# Redesigning a minibinder against a DnaA C-terminal domain-containing protein

The target was a chromosomal replication initiator DnaA C-terminal domain-containing protein.

Target sequence: MGSIKNFDFVINSENIFLDKDYGKPISERLSIILRRNTSKKDYADIAIRSNVSFSTIRDVIYRTNSLTKVNAKAISLLIHAAYENSIAHKLQAEGDILFLDNLLKV

Starting binder: MRSPLFERARELLEASREVLIRIARRAGGSEDEAWALLVYRIIRIYRNNPEKLEALGELAAELFEEILRRAPDEYPELVEEFREVIREIRRR

Co-folded model of the target and the binder:
Amino acid sequence: MGSIKNFDFVINSENIFLDKDYGKPISERLSIILRRNTSKKDYADIAIRSNVSFSTIRDVIYRTNSLTKVNAKAISLLIHAAYENSIAHKLQAEGDILFLDNLLKV
Amino acid sequence: MRSPLFERARELLEASREVLIRIARRAGGSEDEAWALLVYRIIRIYRNNPEKLEALGELAAELFEEILRRAPDEYPELVEEFREVIREIRRR
């Protein structure tokens, strides 16, 4: 049996935020990226996994609530989700480009 | 030998693995734990984006088989989940 019991806990163990980040909204750039690359399904899944409410997650993402040490756990998981979804988007786009390139070369 | 898209996909997954290696080492883990975190991430990517990964078809399946061949003994349930992802992709 491997040593990892909870993959989400291990992934989320890295502290992404500095003490100065707490008590204020996340950056506008981060907000835009998260909103672009995650969905209500991600918010719901992460709410269960982090024990941070769906509405708190939404409000932090839309910059109507501040980042705190408690809700940062959920935001870290969401950053990983956005990164993962972005990989899927990039692979689809690269595959599409290769397909279209073959059509345009004729 | 391998398509440019296959090589690009491998590069992208390998780049994301670097962060997971650091996380695994901080948790006291080995390459087995880094492998497990990578596979966990891939399963999450598929579950959240099934149509995008299924559109890659056999390319994604072959890449994931390459990763599966390196499976350690310590994570049999994760290995079985990953096999199921590969089967789903091949079903199209």
């Amino acid at each position: 049996m491997g040593s990892i019991k909870n993959f989400d806990f291990v992934i989320n163990s890295e502290n992404i935020f500095l003490d100065k980040d707490y008590g204020k909204p996340i950056s506008e750039r981060l907000s835009i990226i998260l909103r672009r690359n995650t969905s209500k399904k991600d918010y719901a899944d992460i709410a269960i996994r982090s024990n941070v409410s769906f509405s708190t997650i939404r409000d932090v993402i839309y910059r109507t609530n501040s980042l705190t040490k408690v809700n940062a756990k959920a935001i870290s998981l969401l950053i990983h989700a956005a990164y993962e979804n972005s990989i899927a988007h990039k692979l689809q786009a690269e595959g599409d480009i290769l397909f279209l390139d073959n059509l345009l070369k004729v | 030998m391998r398509s440019p898209l296959f090589e690009r996909a491998r590069e992208l997954l390998e780049a994301s693995r670097e962060v997971l290696i650091r996380i695994a080492r901080r948790a006291g883990g080995s390459e087995d734990e880094a492998w497990a975190l990578l596979v966990y991430r891939i399963i999450r990517i598929y579950r959240n984006n099934p149509e995008k990964l299924e559109a890659l078809g056999e390319l994604a399946a072959e890449l994931f088989e390459e990763i599966l061949r390196r499976a350690p003994d310590e994570y049999p349930e994760l290995v079985e989940e990953f096999r199921e992802v590969i089967r789903e992709i091949r079903r199209r």

All structures and outcomes described here were computed, and none was measured in an experiment.

## Helices 1 and 3 at the target's Leu91

The p.Leu12His + p.Leu56Ile change was predicted to hurt binding, so the starting design remained the baseline. Both binder leucines, on helices 1 and 3 respectively, had rested against target Leu91. Ile56 still did, but His12 left it and hydrogen-bonded to target Lys90. Trading nonpolar packing for a polar contact may have been costly, though neither replacement was tested alone.

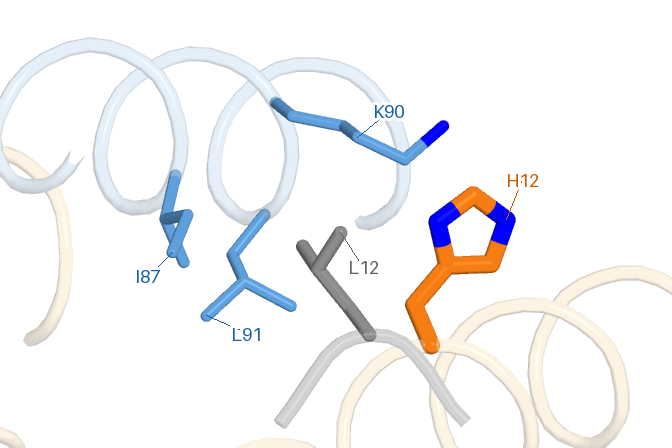
p.Leu12His beside target Ile87, Lys90 and Leu91, with the old side chain gray, the new one orange and target residues blue. These views use one predicted model apiece and draw its polar contacts as dashes; some don't hold up in repeat predictions, and the text doesn't count them.

## Helix 2 and the target's acidic residues

Applied to the baseline, p.Arg44Tyr + p.Arg47Lys + p.Leu78Val strongly disfavored predicted binding. No reliable pose emerged, leaving only the old contacts as evidence. On binder helix 2, Arg44 had formed a salt bridge with target Glu84, which tyrosine cannot do. Binder Arg47 had only grazed target Lys41, and Leu78 on helix 5 had touched target Phe7.

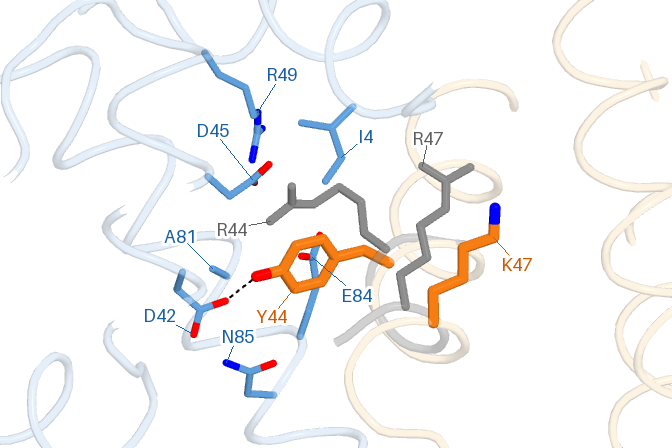
p.Arg44Tyr + p.Arg47Lys, with target residues including Asp42, Arg49 and Glu84.

Compared with the baseline, p.Leu5Met + p.Arg44Glu + p.Arg47Gln was predicted to reduce affinity sharply, and the pose was again uncertain. Glutamate at binder position 44 would face target Glu84 with a like charge, a plausible cause. Leu5 on helix 1, which had lain against target Glu94, Gly95 and Leu98, changed too, as did Arg47, so the cause was not isolated.

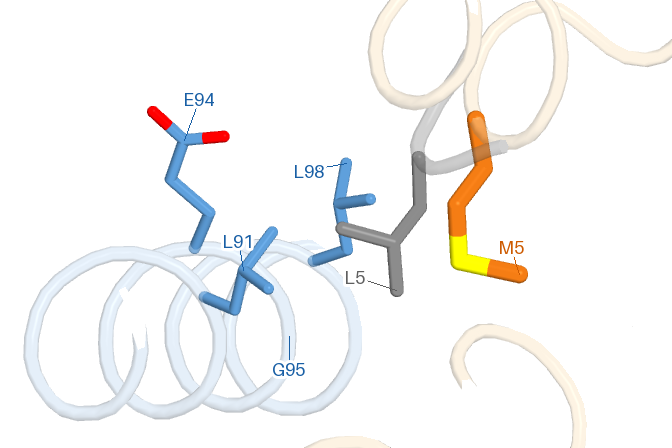
p.Leu5Met laid onto the earlier pose, near target Leu91, Glu94, Gly95 and Leu98.

The computed effect of p.Ala27Gln + p.Tyr40Arg on binding was favorable, and this variant became the baseline. On helix 1, Ala27 had scarcely reached target Val10, whereas the longer Gln27 met target Phe7 and Ile11 and hydrogen-bonded to Glu14. On helix 2, Arg40 turned the tyrosine's hydrogen bond with target Asp8 into a salt bridge, and shifted from target Phe7 and Ile11 toward Ile4 and Lys5. Either replacement, or both, could explain the gain.

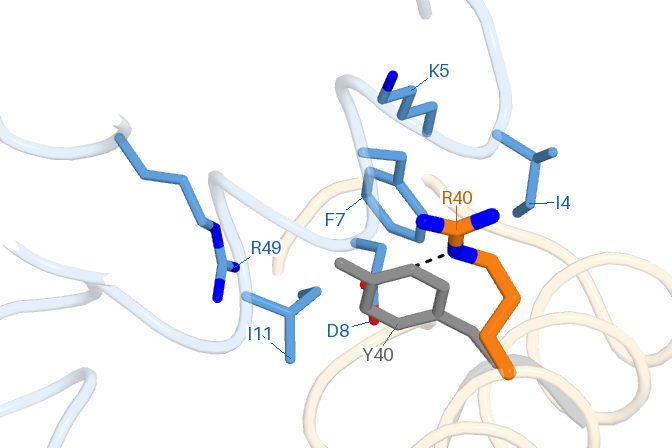
p.Tyr40Arg among target Ile4, Lys5, Phe7, Asp8 and Ile11.

The p.Arg40Tyr + p.Ile45Lys + p.Lys52Thr change badly hurt modelled binding and left no trustworthy pose. It removed the arginine paired with target Asp8, put a charge where binder Ile45 had fitted against target Glu84, Ile87 and Ala88, and shortened the helix 3 side chain spanning target Ala88, His89 and Gln92. Any of these could have mattered.

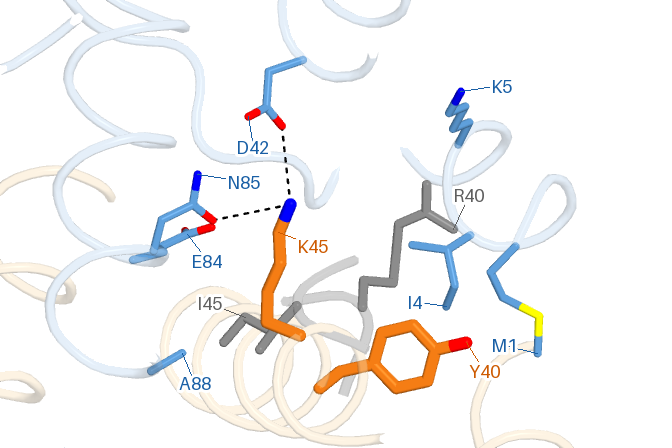
p.Ile45Lys + p.Arg40Tyr, with target residues including Ile4, Lys5, Glu84 and Ala88.

## Along the target helix from His80 to Leu98

On the baseline, p.Leu12Val + p.Glu74Arg + p.Leu78Ala favored predicted binding, and all three replacements were carried forward. Binder Val12 stayed against target Ile87 and Lys90 but no longer reached Leu91. Loop position 74 and helix 5 position 78 had no stable target contact before or after. Binder Arg40 lost its salt bridge to target Asp8, and Arg41 its hydrogen bond to target His80, so the contacts did not explain the improvement.

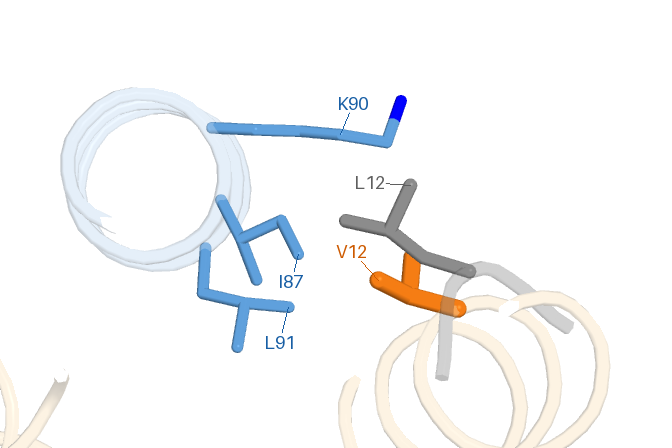
p.Leu12Val beside target Ile87, Lys90 and Leu91.

Relative to this new baseline, p.Arg44His + p.Leu53Val was predicted to reduce affinity greatly. Binder Arg44 by now formed salt bridges with both Asp8 and Glu84 of the target. The shorter, mostly uncharged histidine managed only packing and a hydrogen bond with Glu84. Position 53 on helix 3 was marginal to the interface either way, making lost charge pairing the likelier explanation.

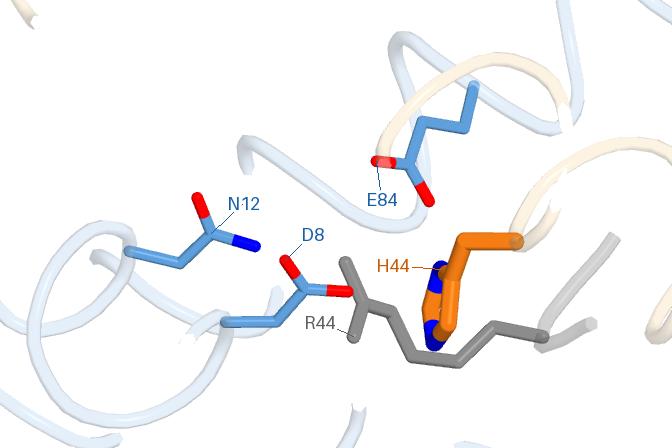
p.Arg44His with target Asp8, Asn12 and Glu84.

For p.Arg41Asp + p.Asn48Gln, the computed effect on binding was strongly unfavorable, with no dependable pose. On helix 2, Arg41 had lain against target Tyr83 and paired with Glu84, which an aspartate would probably repel. Lengthening binder Asn48 may also have upset its hydrogen bond to target Asp42.

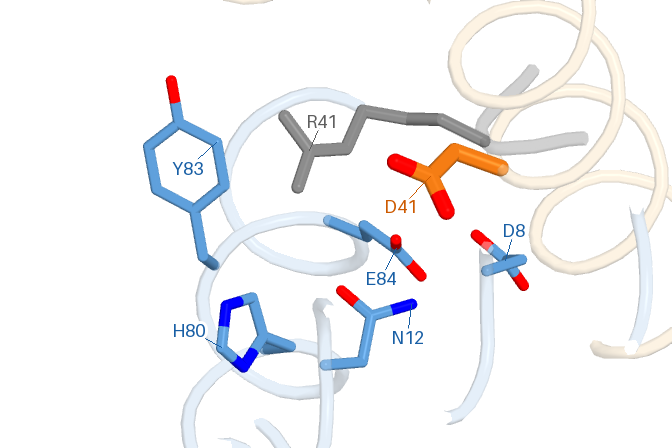
p.Arg41Asp laid onto the earlier pose, near target Asp8, His80, Tyr83 and Glu84.

The p.Leu5Ile + p.Lys52Tyr change hurt predicted binding. Binder Ile5 still touched target Glu94, Gly95 and Leu98, and Tyr52 kept the lysine's partners, target Ala88, His89 and Gln92. The contacts offered no clear reason for the decline.

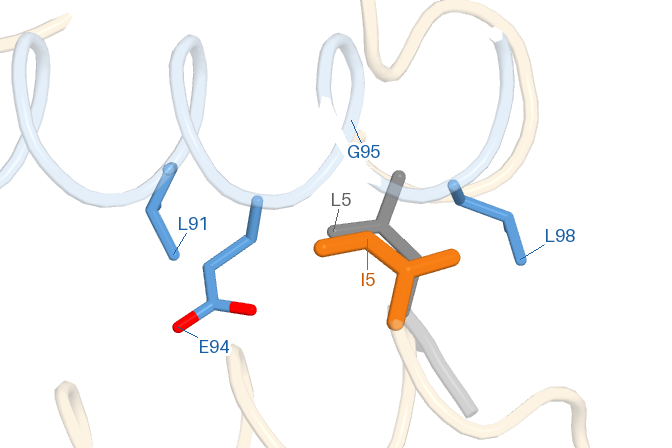
p.Leu5Ile beside target Leu91, Glu94, Gly95 and Leu98.

## The nonpolar patch at the target's Phe7 and Ile11

Introduced into the baseline, p.Leu37Val + p.Lys52Arg + p.Leu56Ile disfavored modelled binding. On helix 2, Val37 kept target Phe7 and Asp8 and exchanged Ile4 for Ile11. On helix 3, Arg52 and Ile56 both lost steady contact with the target, where Leu56 had touched Leu91. These replacements conserved charge or hydrophobicity, so altered shape may have loosened the fit.

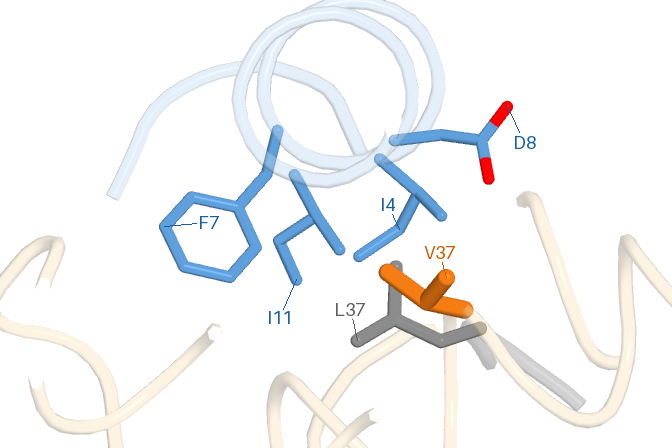
p.Leu37Val among target Ile4, Phe7, Asp8 and Ile11.

Against the baseline, p.Ile23Leu was predicted to enhance affinity, and it was kept. This helix 1 position touched target Ile11 before and after, but its surroundings shifted: binder Ala24, Gln27 and Leu37 picked up target Phe7, Val10 and Ile11, respectively. Binder Leu5 lost target Leu98, and Leu37 lost target Ile4. Leucine branches farther from the backbone and suits a helix better, which may have let this region settle against the patch.

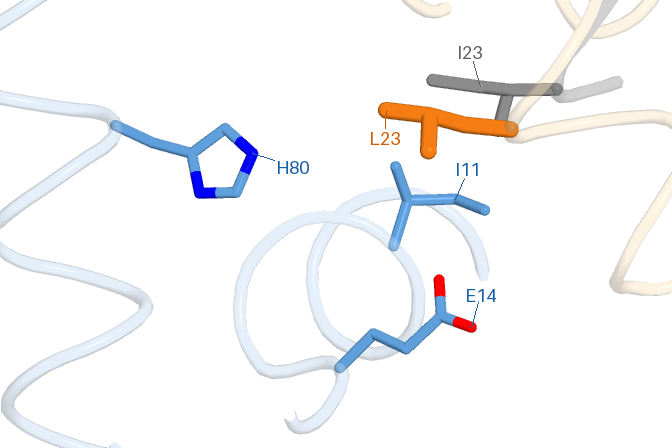
p.Ile23Leu with target Ile11, Glu14 and His80.

## The two ends of helix 1

The predicted effect of p.Leu5Val on binding was about nil, and the baseline stayed. The smaller binder side chain kept target Glu94 and touched Leu98 in place of Gly95. Elsewhere, binder Arg41 regained its hydrogen bond to target His80 while Asn48 lost its own to target Asp42, so gains and losses may have balanced.

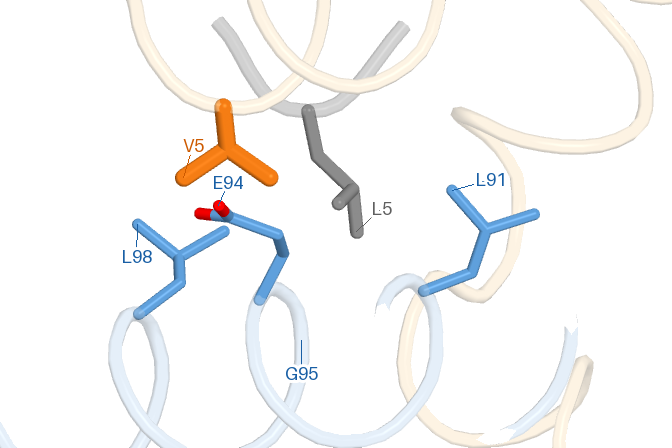
p.Leu5Val near target Leu91, Glu94, Gly95 and Leu98.

The p.Leu5Met + p.Arg8Leu + p.Ala24Gln change was predicted to hurt binding severely. Binder Leu8 still touched target Glu94 but could not reproduce the arginine's salt bridge, and Met5 moved off Glu94 toward target Leu98. Gln24 put a larger, polar group against target Phe7. The missing salt bridge and crowding at Phe7 were both plausible causes.

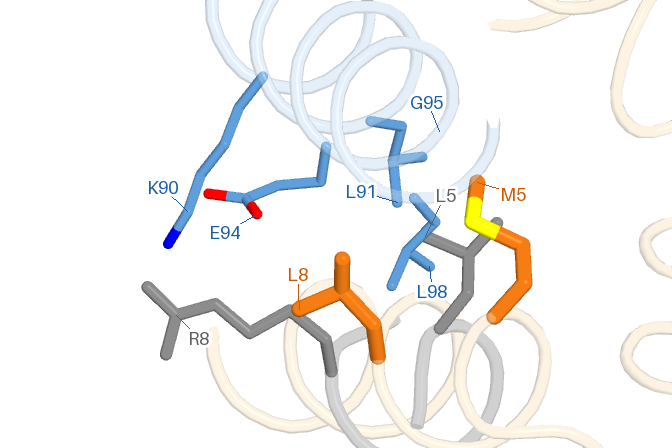
p.Leu5Met + p.Arg8Leu beside target Lys90, Leu91, Glu94, Gly95 and Leu98.

Applied to the baseline, p.Gln27Gly + p.Asn49Tyr heavily disfavored computed binding. Gly27 gave up the glutamine's packing against target Phe7, Val10 and Ile11 and its hydrogen bond to Glu14. In the loop after helix 2, Tyr49 retained the hydrogen bond to target Asn85 and the contact with Ala88. That made glycine, which also tends to weaken helices, the stronger suspect.

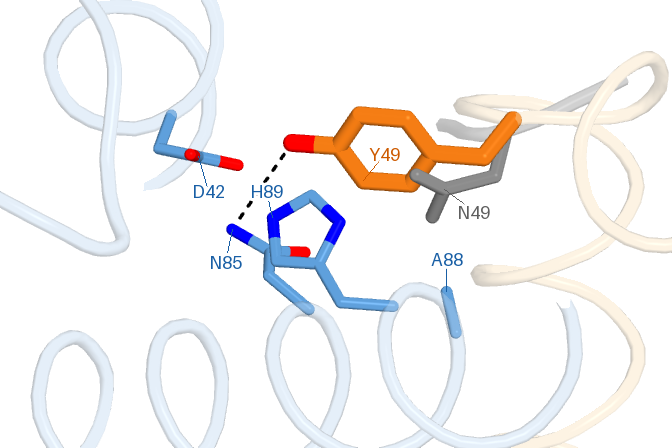
p.Asn49Tyr with target Asp42, Asn85, Ala88 and His89.

## Binder arginines and the target's Glu84 and Glu14

Compared with the baseline, p.Arg41Val was expected to reduce affinity steeply, and the binder could not be placed with confidence. Valine has neither the charge to pair with target Glu84 nor the length that arginine had laid against target Tyr83. Since a neutral residue fared poorly here, as had the aspartate variant, those interactions probably mattered in themselves.

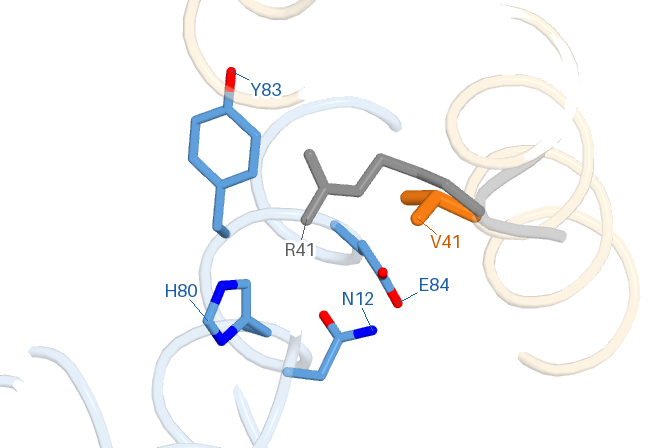
p.Arg41Val laid onto the earlier pose, near target Asn12, His80, Tyr83 and Glu84.

For p.Arg26Glu, the modelled effect on binding was essentially null, and it was not adopted. Arg26 on helix 1 had formed a salt bridge with target Glu14, while Glu26 made no lasting contact. That bridge apparently contributed little, as is common for ion pairs exposed to water.

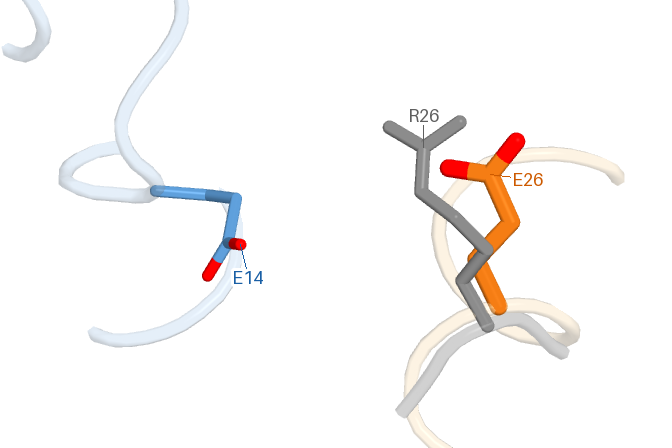
p.Arg26Glu beside target Glu14.

The p.Arg47Trp change greatly hurt predicted binding and yielded no reliable pose. Arg47 on helix 2 had no persistent target partner in the baseline, so the contacts did not account for this. An indirect effect of added bulk or lost charge was possible.

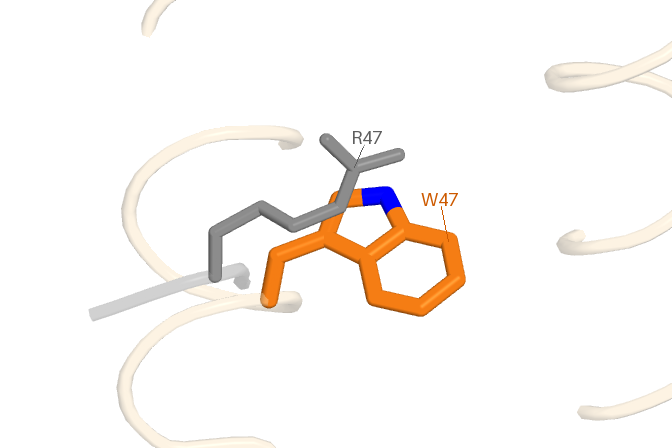
p.Arg47Trp laid onto the earlier pose, with no target residue near enough to draw.

On the baseline, p.Leu5Phe + p.Gln27Met was predicted to be roughly binding-neutral and was not retained. Binder Phe5 kept target Glu94 and Gly95. Met27 lay against target Phe7, Ile11 and Glu14 without the glutamine's hydrogen bond. Set beside the glycine variant, this suggested that reach and packing mattered more at position 27 than that bond.

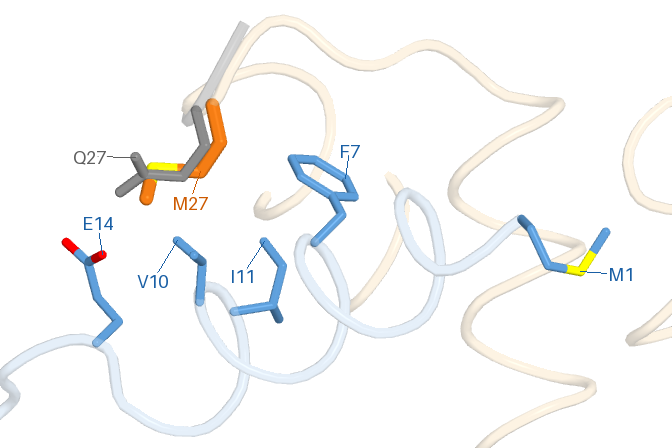
p.Gln27Met among target Phe7, Val10, Ile11 and Glu14.

## The interface as a whole

The best design carried p.Leu12Val + p.Ile23Leu + p.Ala27Gln + p.Tyr40Arg + p.Glu74Arg + p.Leu78Ala and was predicted to bind far better than the start.

Final binder: MRSPLFERAREVLEASREVLIRLARRQGGSEDEAWALLVRRIIRIYRNNPEKLEALGELAAELFEEILRRAPDRYPEAVEEFREVIREIRRR

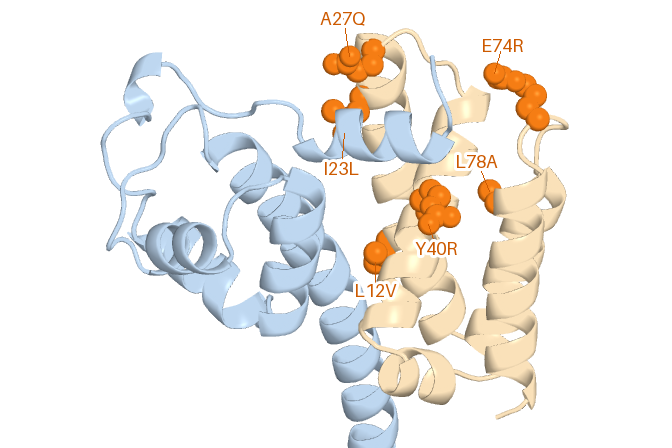
The final complex, with the target pale blue, the binder pale orange and side chains differing from the start as orange spheres.

The predictions favored long, positive side chains on binder helix 2: Arg41 at target Tyr83 and Glu84, and Arg44 between target Asp8 and Glu84. Every variant that replaced either did far worse, though only position 41 was changed alone.

They also favored covering the target's Phe7, Val10 and Ile11 patch with binder Leu23, Ala24, Leu37 and a long side chain at 27, either glutamine or methionine. Along the target helix bearing Ile87 and Leu91, the preferred binder had nonpolar Val12, Ile45 and Leu56, with Lys52 alongside and Arg8 paired to target Glu94. Binder position 5 accepted valine or phenylalanine, and position 26 tolerated a charge reversal.

The predictions argued against short, neutral or acidic residues at binder positions 41 and 44, and against tryptophan at 47. More tentatively, because they came in combinations, they disfavored glycine at 27, histidine at 12, lysine at 45 and the loss of Arg8, Lys52 or Leu56.